# Refining a nanobody against a probable redox protein

The target is a C_GCAxxG_C_C family probable redox protein from unclassified Oscillospiraceae.

Target sequence: MDNDIVLNTKDLTTEQKGDFACSLRGQGCNCCQAVIMAFKDELGMSEQDIKRTGAAFGCGMATMEATCGALVGAGIALGLLKYEDKPIRGNSKQLITDFKEMSKATSCKDLKGIDTGVMLTPCEDCMKNAVKALAAQL

Starting nanobody, numbered sequentially along its chain: QVQLQESGGGLVQPGGSLRLSCAASGSSGILMLMGWYRQAPGKQRELVAAITYFGVTYYADSVKGRFTISRDNAKNTVYLQMNSLKPEDTAVYYCTAIDWDGSALYWGQGTQVTVSS

All structures and binding outcomes here are computed predictions, and none has been measured in an assay.

## 1. What does Y58D do?

In the nanobody's CDR2, Y58 hydrogen-bonds to the backbone of target T63 and rests against target E65 and K109. Aspartate is expected to reduce affinity sharply, so the starting design remains the reference. The variant has no reliable binding pose, perhaps because aspartate is too short for those contacts and brings negative charge near target E65.

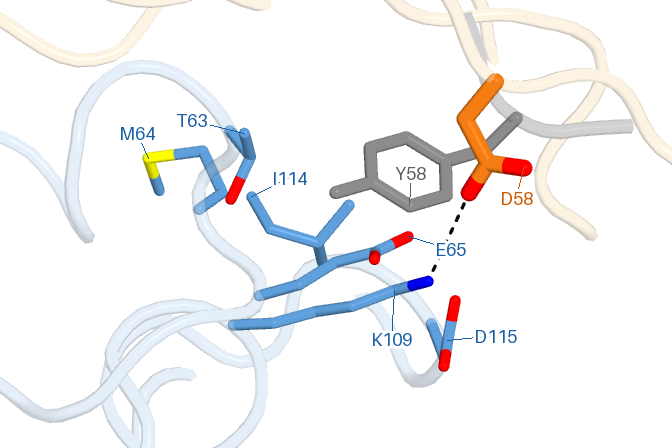
Y58D, with the old side chain gray, the new one orange, and target residues including T63, E65 and K109 blue. Only one of the repeated predictions is pictured each time, with dashes for its possible hydrogen bonds; the discussion ignores those that don't recur across predictions.

## 2. How does M32E fare?

M32 in CDR1 touches target C59 and M64. Glutamate is expected to enhance affinity, and this variant becomes the reference. E32 keeps only the C59 contact, while binder F54 loses touch with target A62. These contacts do not explain the gain.

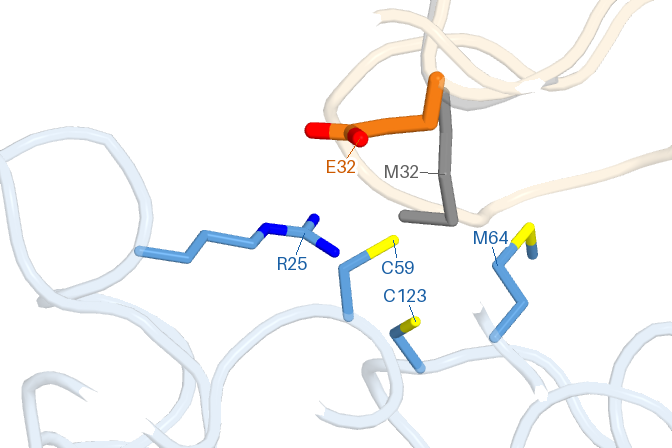
M32E beside target R25, C59, M64 and C123.

## 3. What happens with V56L?

V56 in CDR2 sits against target T63. Predicted affinity falls steeply with leucine, so valine stays. The variant cannot be placed with confidence, which suggests little room here for a longer side chain.

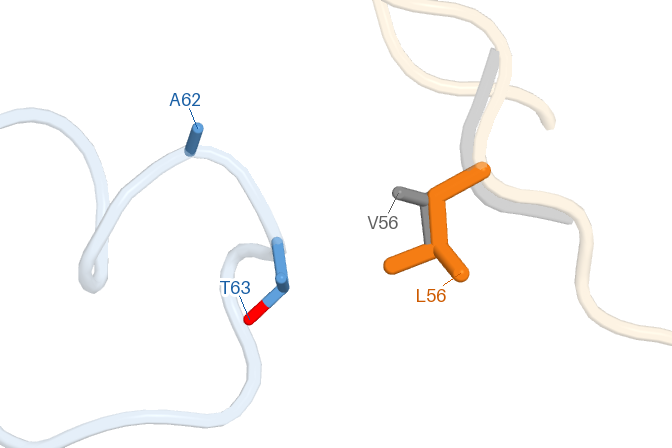
V56L, overlaid on the reference pose, near target A62 and T63.

## 4. What about L105P?

L105 in CDR3 lies against target G117. The substitution is expected to reduce affinity greatly and is dropped. No dependable pose emerges. Proline restricts the backbone and removes its amide hydrogen, which may distort the loop.

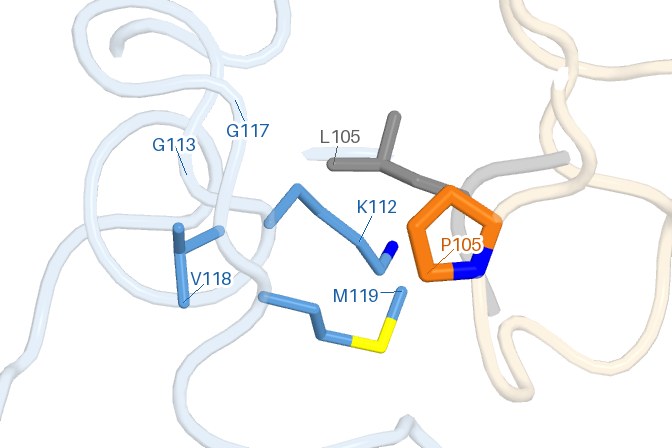
L105P with target G117, V118 and M119.

## 5. How does L33T compare?

L33 in CDR1 contacts two hydrophobic target residues, M64 and I114. Threonine brings a large expected loss of affinity, leaving the reference unchanged. The binding arrangement becomes uncertain, possibly because a small polar side chain covers this patch poorly.

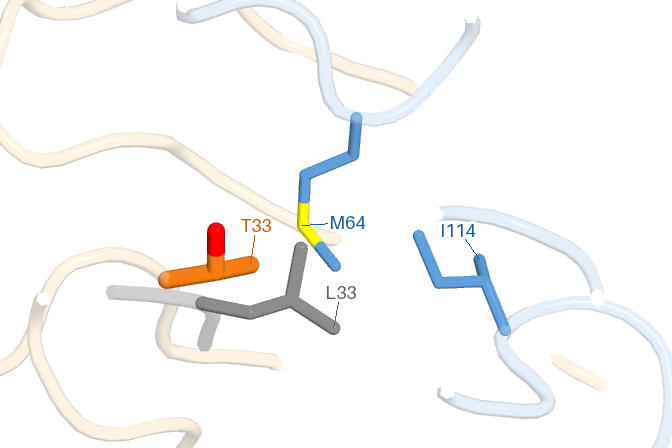
L33T next to target M64 and I114.

## 6. What follows from E32Y?

The reference's E32 touches target C59. Tyrosine is expected to reduce affinity severely, so glutamate is retained. With no trustworthy pose to inspect, either the ring's bulk or the lost charge could be responsible.

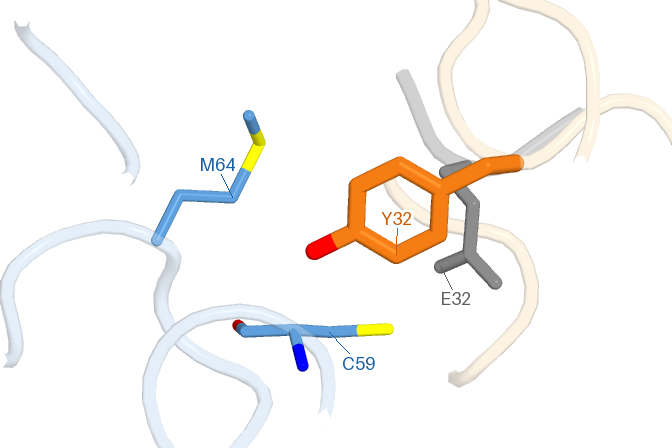
E32Y near target C59 and M64.

## 7. What is the effect of I98T?

I98 in CDR3 leans on target K112. Modelled affinity is far lower with threonine, and the variant is set aside. Its position on the target is unresolved. Isoleucine may be the better partner for the hydrocarbon stretch of the lysine.

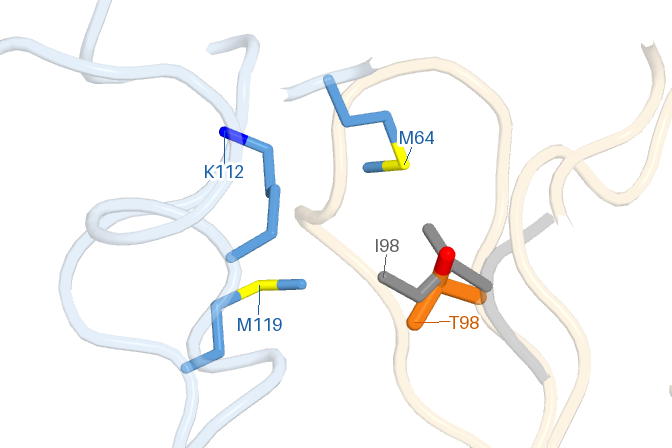
I98T, placed on the reference pose, with target M64, K112 and M119.

## 8. What does S103N+A104K do?

Both CDR3 residues graze target M119, and S103 also brushes target P122. Together the substitutions are expected to enhance affinity, and both join M32E in the reference.

N103 nestles against target P122 and E124 and hydrogen-bonds to the backbones of target C123 and E124, while K104 still only grazes M119. Elsewhere, binder F54 regains target A62 and binder Y58 reaches target I114. The asparagine's hydrogen bonds are a plausible cause, though neither substitution is tested alone.

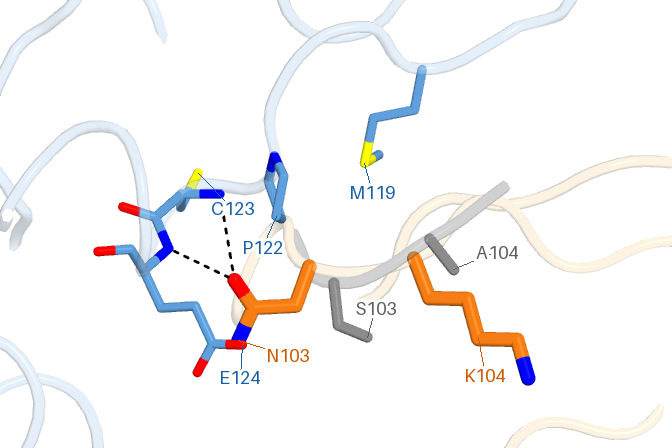
S103N+A104K alongside target M119, P122, C123 and E124.

## 9. How does L33I+Y58V fare?

Binder L33 covers target M64 and I114, while binder Y58 bonds to the backbone of target T63 and touches E65, K109 and I114. The pair is expected to reduce affinity greatly and is discarded. No convincing pose is found. Valine lacks tyrosine's reach and hydroxyl, and isoleucine branches closer to the backbone than leucine, so either could contribute.

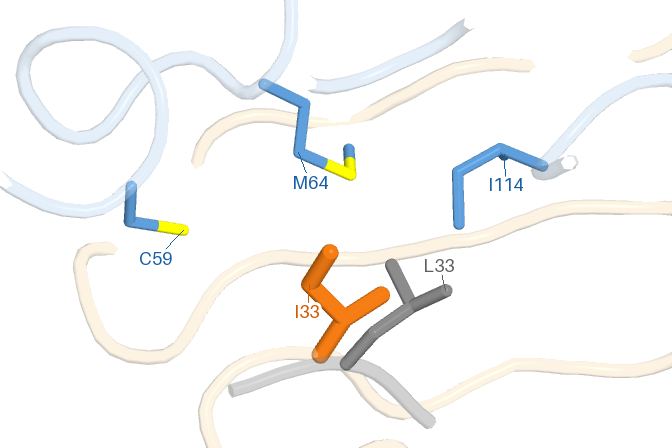
The L33I substitution near target C59, M64 and I114.

## 10. What happens with F54V?

F54 in CDR2 rests on target A62. Expected affinity rises with valine, which is carried into the reference. V54 keeps that contact, and binder T52 now touches target T63. A smaller side chain may let the loop settle more snugly.

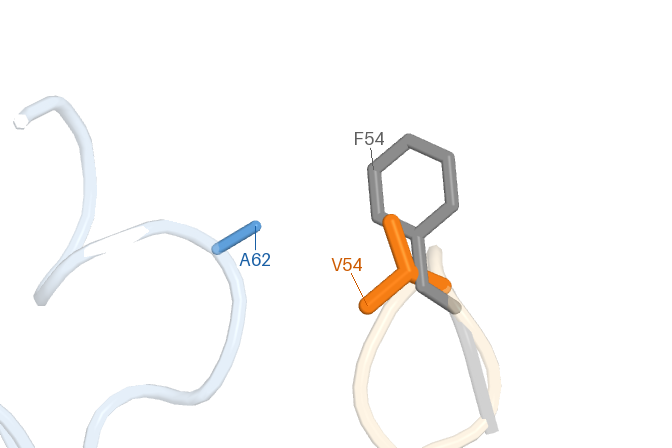
F54V beside target A62.

## 11. What about V54Y+G102D?

Binder V54 touches target A62, and G102 in CDR3 shares a backbone-to-backbone hydrogen bond with target C123. A steep drop in affinity is predicted, so the reference stands. The variant lacks a reliable pose. Restored bulk at position 54 or a charged side chain at 102 might interfere, but their effects cannot be separated.

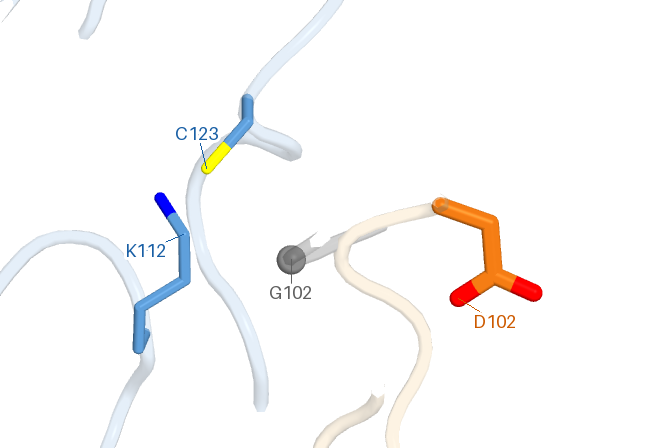
G102D, overlaid on the reference pose, with target K112 and C123.

## 12. How does D101S+G102I compare?

In CDR3, D101 lightly brushes target R25 and C123, next to G102 and its backbone bond with C123. This combination is expected to reduce affinity sharply and is not kept.

S101 only grazes R25, and I102 has no consistent target contact. Binder W100 loses its packing against target R25 and G26, and binder I98 leaves target M119. Binder L47, W100 and N103 gain contacts with target D115, C59 and C123, respectively. The loop seems to shift, possibly because of bulk at 102, though D101S may contribute.

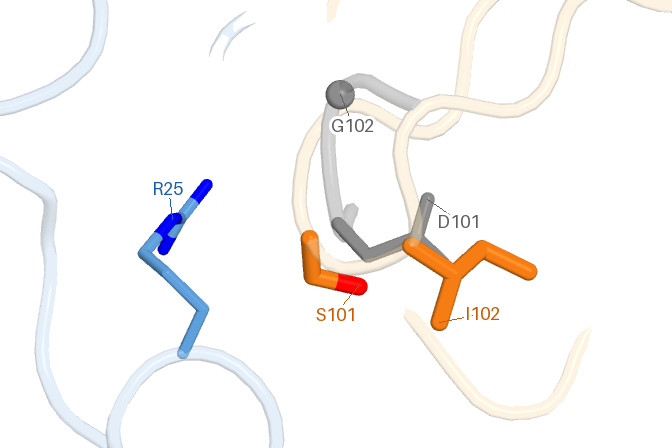
D101S+G102I near target R25, with the reference binder laid onto the variant's pose.

## 13. What does G102Y do alone?

Binder G102 meets target C123 through its backbone. Tyrosine is expected to reduce affinity greatly, so glycine stays. Y102 preserves the hydrogen bond and adds contacts with target C59, M64 and K112, while binder I98 loses target M119. Added contact is thus no guarantee of improvement. All variants replacing this glycine fare badly, suggesting that the loop depends on its small size or flexibility.

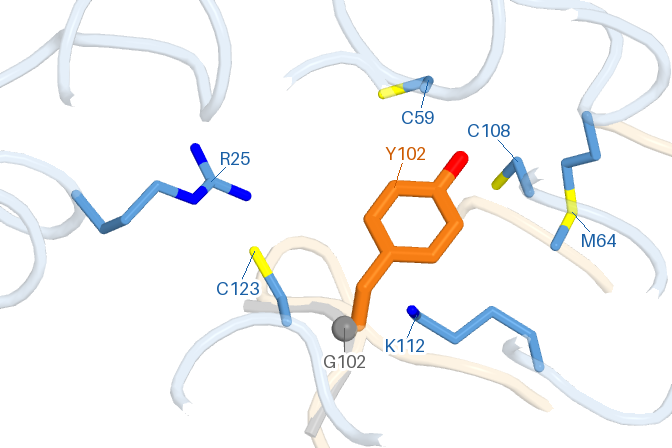
G102Y among target C59, M64, K112 and C123.

## 14. What follows from L33Y+W100E?

Binder L33 lies on target M64 and I114. W100 in CDR3 presses against target R25 and G26, and its backbone hydrogen-bonds to R25. The pair is expected to reduce affinity and is left behind.

Y33 retains both of leucine's contacts, although binder Y58 loses I114. E100 keeps the hydrogen bond but none of the packing. Losing tryptophan's broad ring is a plausible cause, but crowding by Y33 could also matter.

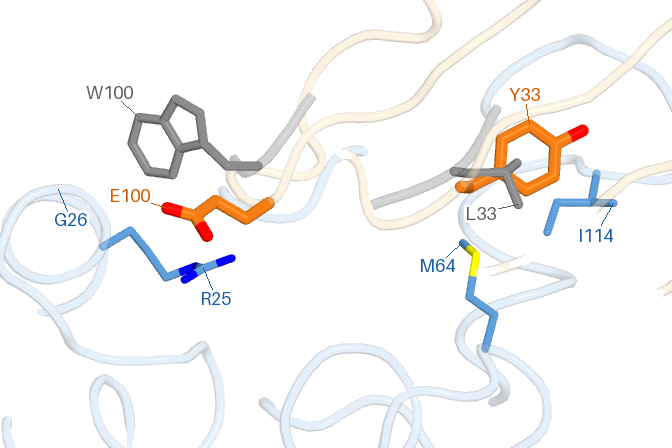
L33Y+W100E with target R25, G26, M64 and I114.

## 15. What is the effect of E32S?

Binder E32 sits against target C59. Serine lowers predicted affinity by a wide margin, and the reference holds. S32 only skims target C59 and M64, and binder W100 loses target G26. Serine may be too short, and since glutamate also outperforms methionine and tyrosine, charge may matter too.

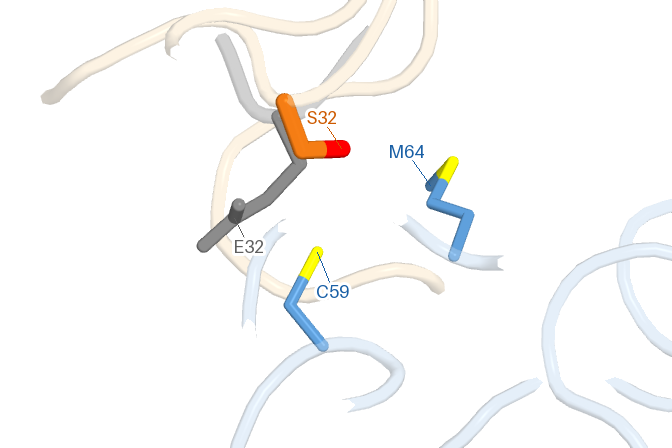
E32S beside target C59 and M64.

## What does this target want from a binder?

The best design overall is M32E+F54V+S103N+A104K, a combination expected to enhance affinity greatly over the start, with a confidently predicted interface.

Final sequence: QVQLQESGGGLVQPGGSLRLSCAASGSSGILELMGWYRQAPGKQRELVAAITYVGVTYYADSVKGRFTISRDNAKNTVYLQMNSLKPEDTAVYYCTAIDWDGNKLYWGQGTQVTVSS

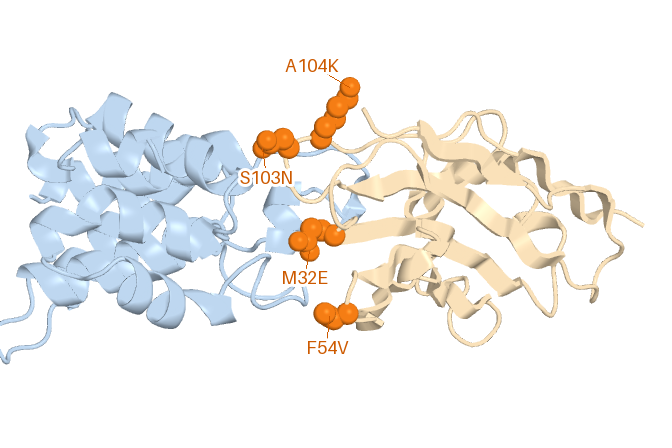
The final complex, with the target pale blue, the binder pale orange and the substituted side chains as orange spheres.

In CDR1, the predictions favor glutamate at 32 against target C59 and hydrophobic leucine at 33 over target M64 and I114. In CDR2, they favor compact valines at 54 and 56 beside target A62 and T63, and a tyrosine at 58 that reaches the T63 backbone.

In CDR3, the preferred design places nonpolar I98, W100 and L105 against target K112, R25 and G117, respectively. Binder G102 and N103 hydrogen-bond to the target backbone around C123, though N103 is only tested together with K104. Binder T52 and the framework's Y37 and W107 also contact the target, but are never varied.

The predictions disfavor small polar replacements at binder positions 32, 33, 58 and 98, tyrosine at 32 or 102, leucine at 56 and proline at 105. At 102, they favor keeping glycine.